Q: The target is an archaeal HEPN domain-containing protein: MDLIDWCISNKSGIRISEPNDNMCKSYMNMAEESIKILPNVSQSRIWTATVSYYIFYYSLYALMLKIGVKSEKHTCSLEFMKQFLVNFYSREEIKSISSAFSSRIDLQYYSDRPVDATAIQNSKRGCGDFYIKTKMIISKITEKQVRAIRAGLAERMHKTL

The starting minibinder is: SREAARAQLSPGLTLSDLRWLIPMLKDAAEAGDDHDPNDEEAVRSFNDLMEALLEVYVEVEAQ

Backbone model:
């Protein structure tokens, strides 16, 4: 089973909701404020990785709310991006947020997994670029594009459920 | 350990900084898709981090 099909079948996974511009703006503000915190935690590998990841995540979720897609699972939000937002994010950008997700998990939960200082620095640099990219996408995405993404997800849901 | 997790926190964190950091950990805990919940070492590692952060919050708030 493809991961997206699991997400669709799971109650906490992924669902279609009404587009919500107010919540989109709220999540973009959370990302922007988190960028301001990043220098304050720069001495800590764990907190640098955590804050960097949440800048990525708040940005991604803001776009999801603009489109009208929700998830309670980080893995499902990332999979939605990989399958339905391919026209908005490059392969490199998708790899960047995925790497930030893994680095955060390794540092928060698994002391026996090595996390390279380079990976943490890449997350730190990439999260700001991802925020800026997502801000641009949100400003330019059309209602026709939103409807197409929602229709594609709805069709996939019909096949899975 | 809790001591190791506490050592990672800068002594200069403000209440404002902590108000942004705490929700990040709460979100991770609530999502529940970061780890196997039966992995006791992983759960302890995360809890040490959360407890350290909350201890600092209480100390800063009391100032």
């Amino acid at each position: 089973m493809d991961l997206i099909d699991w997400c669709i079948s799971n109650k906490s996974g992924i669902r279609i909701s009404e587009p919500n511009d107010n919540m989109c703006k709220s999540y973009m503000n959370m990302a922007e404020e988190s960028i301001k915190i990043l220098p304050n935690v720069s001495q800590s590998r764990i907190w640098t990785a955590t804050v960097s990841y949440y800048i990525f995540y708040y940005s991604l979720y803001a776009l999801m709310l603009k489109i009208g897609v929700k998830s309670e699972k980080h893995t499902c939000s990332l999979e939605f991006m990989k399958q339905f937002l391919v026209n908005f994010y490059s392969r490199e950008e998708i790899k960047s947020i995925s790497s930030a997700f893994s680095s955060r998990i390794d540092l928060q939960y698994y002391s026996d997994r090595p996390v390279d200082a380079t990976a943490i620095q890449n997350s730190k640099r990439g999260c700001g670029d991802f925020y800026i990219k997502t801000k641009m996408i949100i400003s330019k995405i059309t209602e026709k594009q939103v409807r197409a993404i929602r229709a594609g997800l709805a069709e996939r849901m019909h096949k899975t459920l | 350990s809790r001591e190791a997790a506490r050592a990672q926190l800068s002594p200069g964190l403000t209440l404002s900084d902590l108000r942004w950091l705490i929700p990040m950990l709460k979100d991770a805990a609530e999502a529940g898709d970061d780890h196997d919940p039966n992995d006791e070492e992983a759960v302890r590692s995360f809890n040490d981090l959360m407890e350290a952060l909350l201890e600092v919050y209480v100390e800063v708030e009391a100032q």

A: All structures and binding effects discussed here come from computation rather than measurement.

Q: What does L25Q do? Binder L25, in helix 2, rests against target W47.

A: Predicted affinity falls sharply, and the model cannot place the binder with confidence. In this sequence, a polar amide probably substitutes poorly for leucine against the tryptophan ring. The starting design remains the current lead.

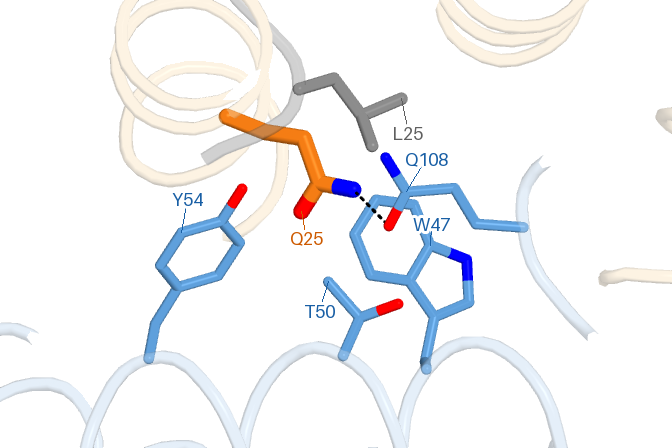
L25Q is shown with target W47, T50, Y54 and Q108, with the old side chain gray, the new one orange and target residues blue. Each close-up shows one of several predicted models, with close polar atoms joined by dashes; some don't hold up in repeat predictions, and the text doesn't count them.

Q: And D27F? This helix 2 aspartate lies against target Y54 and hydrogen-bonds to it and to H74.

A: The mutant is far less likely to bind, by the model. Phenylalanine touches target Y54, Y57 and Y58, but that packing apparently cannot replace the hydrogen bonds.

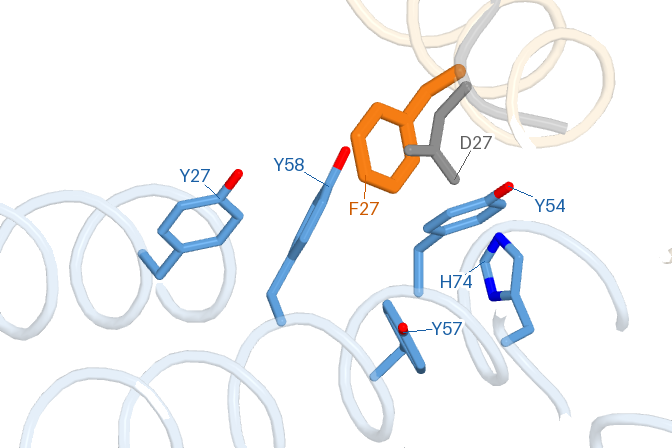
D27F is shown with target Y54, Y57, Y58 and H74.

Q: What about L9V, D27N and S45L together? Besides D27's bonds, this involves loop residue L9, on target W47, and helix 3's S45, which touches target Y109 and bonds to the Q108 backbone.

A: There is a large fall in predicted affinity. No reliable pose emerges, so the contacts offer no explanation, and no single mutation can be blamed.

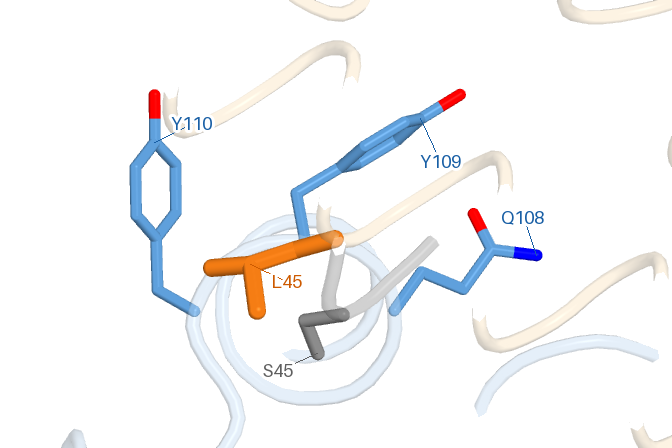
S45L is shown with target Q108, Y109 and Y110.

Q: What if D27G removes the side chain that bonds to target Y54 and H74?

A: Binding becomes much less likely in the model. Glycine hardly reaches either residue, which suggests that the aspartate's polar contacts matter.

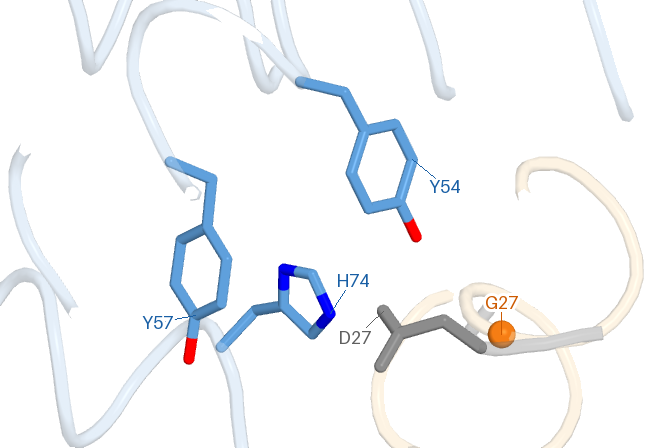
D27G is shown with target Y54, Y57 and H74.

Q: How does L25Y fare, with a ring replacing the leucine on target W47?

A: Modelled affinity drops steeply. Tyrosine keeps that contact and hydrogen-bonds to target T50 and Q108, but binder L21 loses its hold on W47. The bulky ring may disturb neighbouring packing.

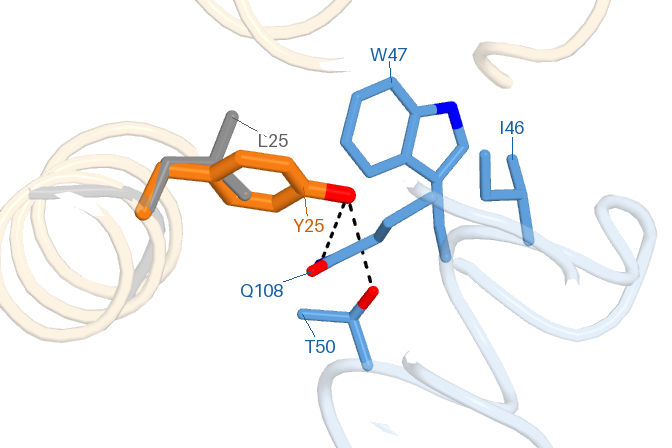
L25Y is shown with target W47, T50 and Q108.

Q: And D27Y, at the aspartate between target Y54 and H74?

A: This mutant is also far less likely to bind, by the model. The tyrosine meets target Y54 and Y58 and hydrogen-bonds to the target's own Y27. The original bonds disappear, as do backbone bonds from binder M24 to target Y54 and binder A31 to target K73. A short polar group seems to fit better.

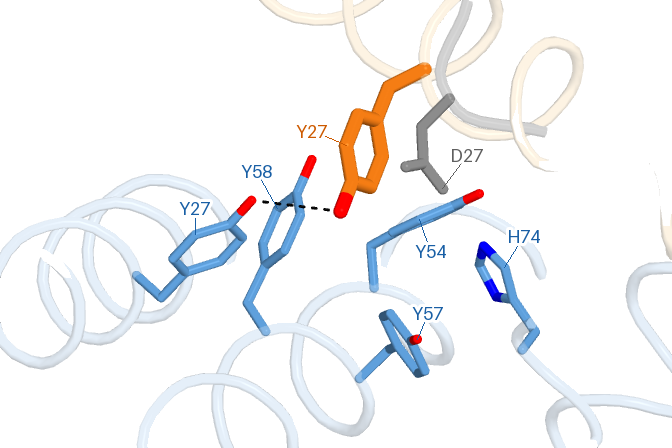
D27Y is shown with target Y27, Y54, Y58 and H74.

Q: What happens with L25Q, D34H and A42I? L25 touches target W47. Loop residue D34 forms a salt bridge with target R104, touches I105 and bonds to Y109, while A42, in helix 3, sits against target Y109 and Y110.

A: Predicted affinity falls a long way, with no dependable pose. L25Q already does that alone, so the cost of the other mutations is unknown, although D34H removes the negative charge facing R104.

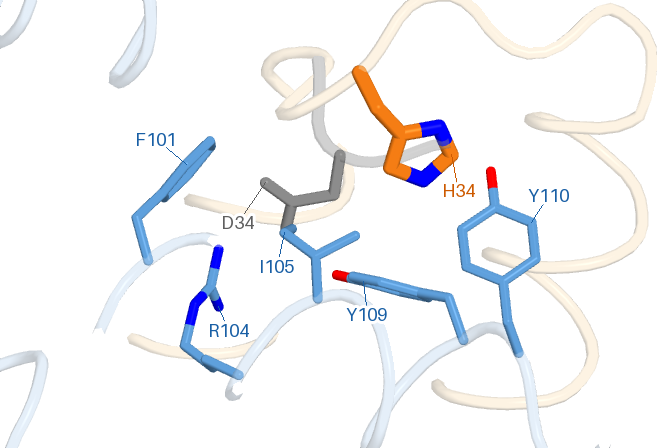
D34H is shown with target R104, I105 and Y109.

Q: What about D39P? This binder loop residue only grazes target Y110.

A: The model makes binding much less likely. Proline has no stable target contact, and the pose shifts: binder D34 gains a salt bridge to target K73, while binder D27 loses its bond to target H74. Proline's rigid backbone may reshape the loop.

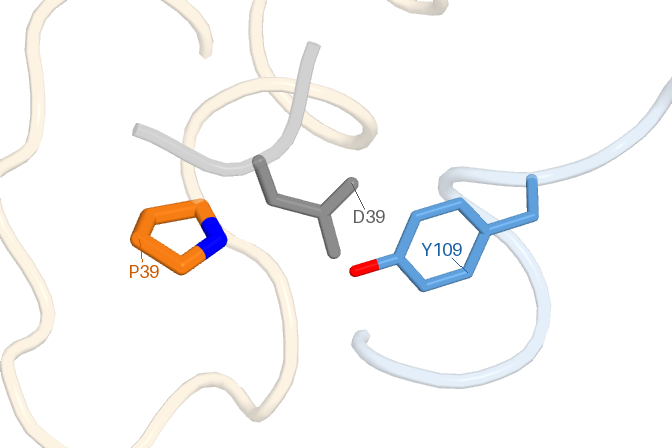
D39P is shown near target Y109, with the old binder laid onto the new pose.

Q: And D17Q, M24V and F46V? In helix 2, D17 bonds to target N40, and M24 nestles against target T50, V51 and Y54. In helix 3, F46 touches target Q108 and Y109.

A: Together they greatly lower predicted affinity. Q17 keeps the N40 bond, but V24 touches only Y54, and V46 only Y109. The valines may be too short to fill these sites, though no mutation is isolated here.

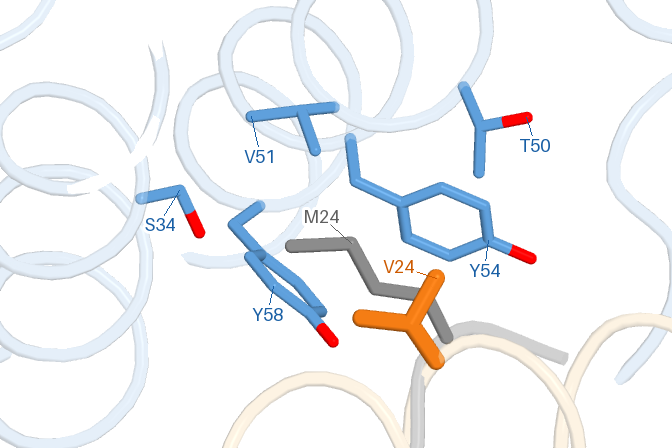
M24V is shown with target T50, V51 and Y54.

Q: Binder loop residue H35 leans on target Y109. What does H35Y do?

A: Computed affinity falls heavily. Tyrosine still touches Y109, but packing is lost between binder A42 and that residue, and between binder D27 and target Y54. Perhaps the larger ring nudges the binder out of place.

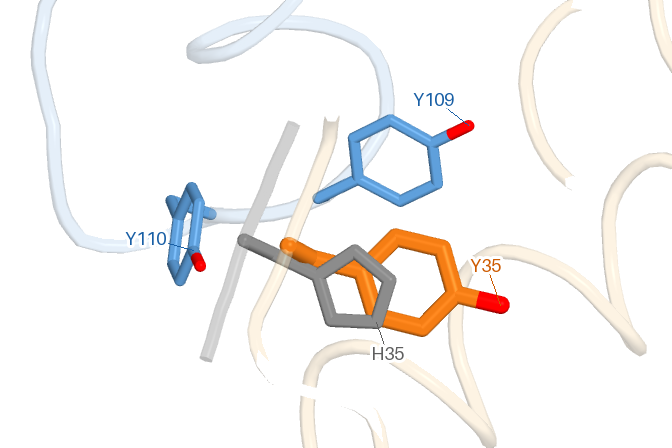
H35Y is shown with target Y109 and Y110.

Q: And H35V, at the same contact with target Y109?

A: This mutant is more likely to bind, by the model, and becomes the current lead. Valine touches both target Y109 and Y110, and binder D39 gains a hydrogen bond to Y110, although binder Q8 and S45 lose their hydrogen bonds. A compact nonpolar side chain seems to suit this tyrosine pair.

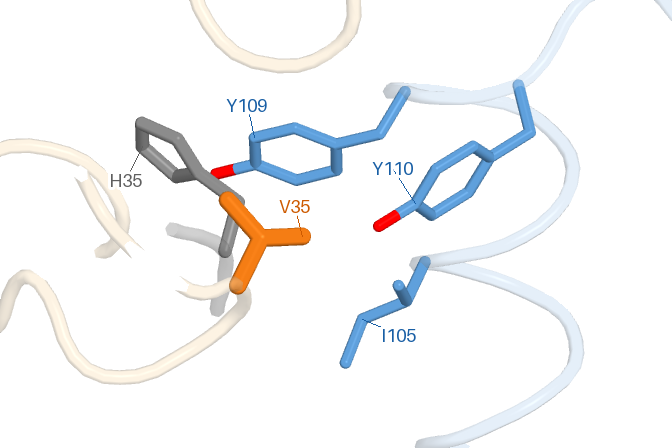
H35V is shown with target I105, Y109 and Y110.

Q: With V35 kept, what do W20G, L25M and S45N do? W20, in helix 2, covers target M30, E33 and I37. L25 touches target W47, and S45 touches target Y109.

A: Predicted affinity rises, and all three mutations join the current lead. G20 makes little contact, M25 stays on W47, and N45 hydrogen-bonds to the Y109 backbone. Binder L21 now reaches target I37, and binder L13 reaches target N40. The new bond or the repacking could be responsible, but their effects cannot be separated.

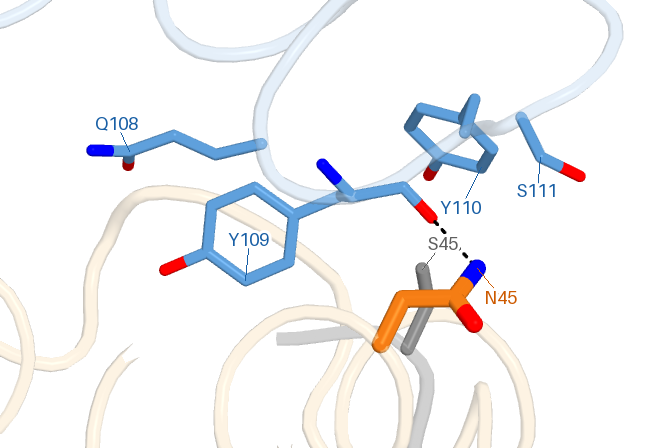
S45N is shown with target Q108, Y109 and Y110.

Q: What about M25Q, changing the methionine now on target W47?

A: Predicted affinity is essentially unchanged, so the current lead keeps M25. Glutamine lies against W47 and bonds to target Q108, perhaps offsetting packing lost by binder L21 and M24. Given the L25Q result, tolerance for glutamine appears to depend on the surrounding sequence.

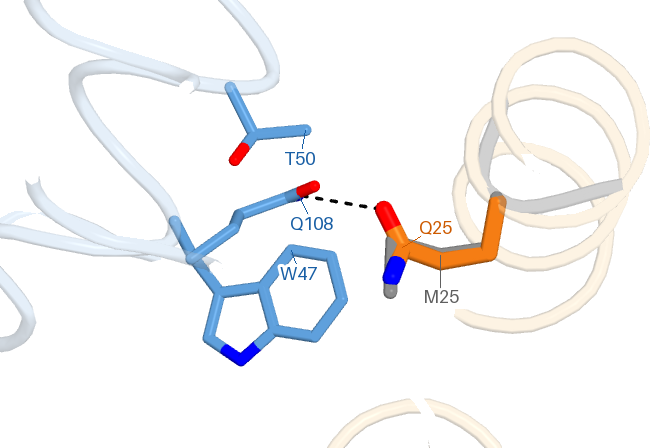
M25Q is shown with target W47, T50 and Q108.

Q: And Q8S? This helix 1 glutamine bonds to target S44 and touches I46.

A: The model finds it about as likely to bind, and Q8 stays. Serine has a backbone hydrogen bond with S44 and also bonds to target W47, plausibly an even trade.

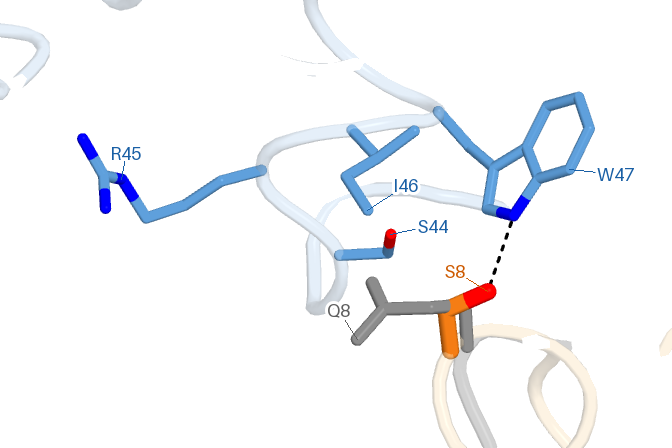
Q8S is shown with target S44, I46 and W47.

Q: How about T14S in a binder loop, with R44E and E61A in helix 3? None of the original residues consistently touches the target.

A: Binding is predicted to be far less likely, and the binder's placement becomes uncertain. Direct contacts do not explain this. Altered charge or fold stability might.

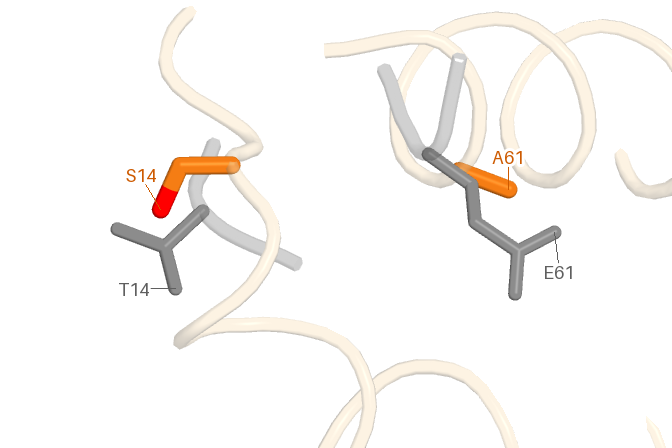
E61A and T14S are shown with the mutant laid onto the earlier design's pose and no target residue close enough to draw.

Q: What do Q8V, M24T and M25F do? Q8 contacts target S44 and I46, M24 sits among target T50, V51, Y54 and Y58, and M25 touches target W47.

A: Modelled affinity plunges, and there is no trustworthy pose to inspect. As with M24V, a short branched residue replaces M24, which may leave a gap, but both mutants carry other mutations too.

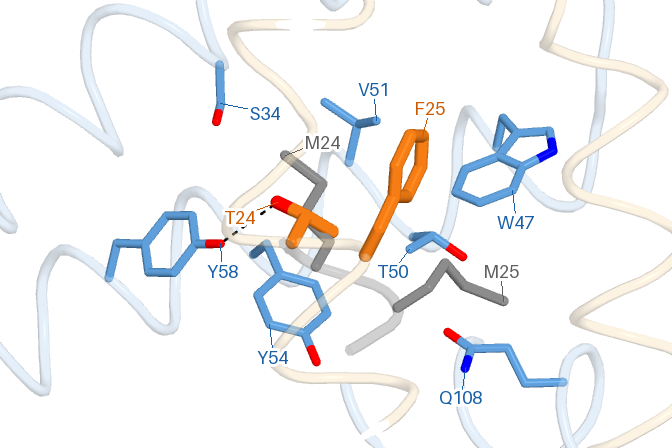
M24T and M25F are shown with target W47, T50, V51, Y54 and Y58.

Q: Which design is best overall?

A: The one carrying W20G, L25M, H35V and S45N, which has a confidently predicted interface and is far more likely to bind than the start, by the model: SREAARAQLSPGLTLSDLRGLIPMMKDAAEAGDDVDPNDEEAVRNFNDLMEALLEVYVEVEAQ

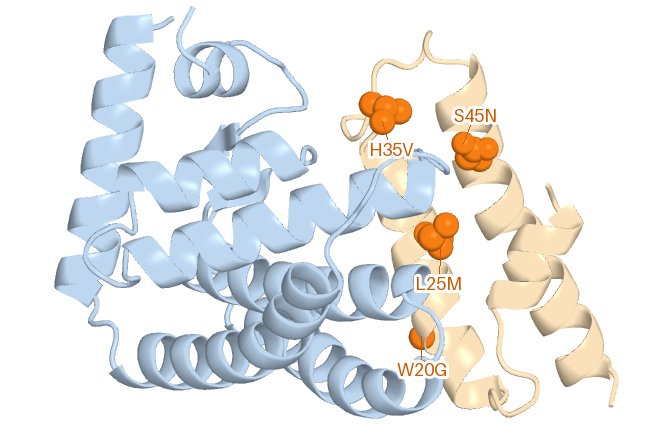
The final complex is shown with the target pale blue, the binder pale orange and side chains that differ from the start as orange spheres.

Q: What does this target want from a binder?

A: The predictions favor nonpolar packing on target W47 from binder L9, L21 and M25, with glutamine tolerated at position 25 only in the later sequence. Around target Y54 and H74, they favor aspartate at binder position 27 and, less certainly, a long, flexible methionine at 24. Against target Y109 and Y110, they favor compact valine at 35, with binder N45 bonding to the backbone nearby. The best design also keeps binder D33 bonded to target H74 and T75, and binder D34 paired with target R104, though neither is changed alone.

Position 8 accepts glutamine or serine, and the best design does without W20. The predictions argue against tyrosine at 25 or 35, aromatic residues or glycine at 27, and proline at 39, even where such mutations add new contacts.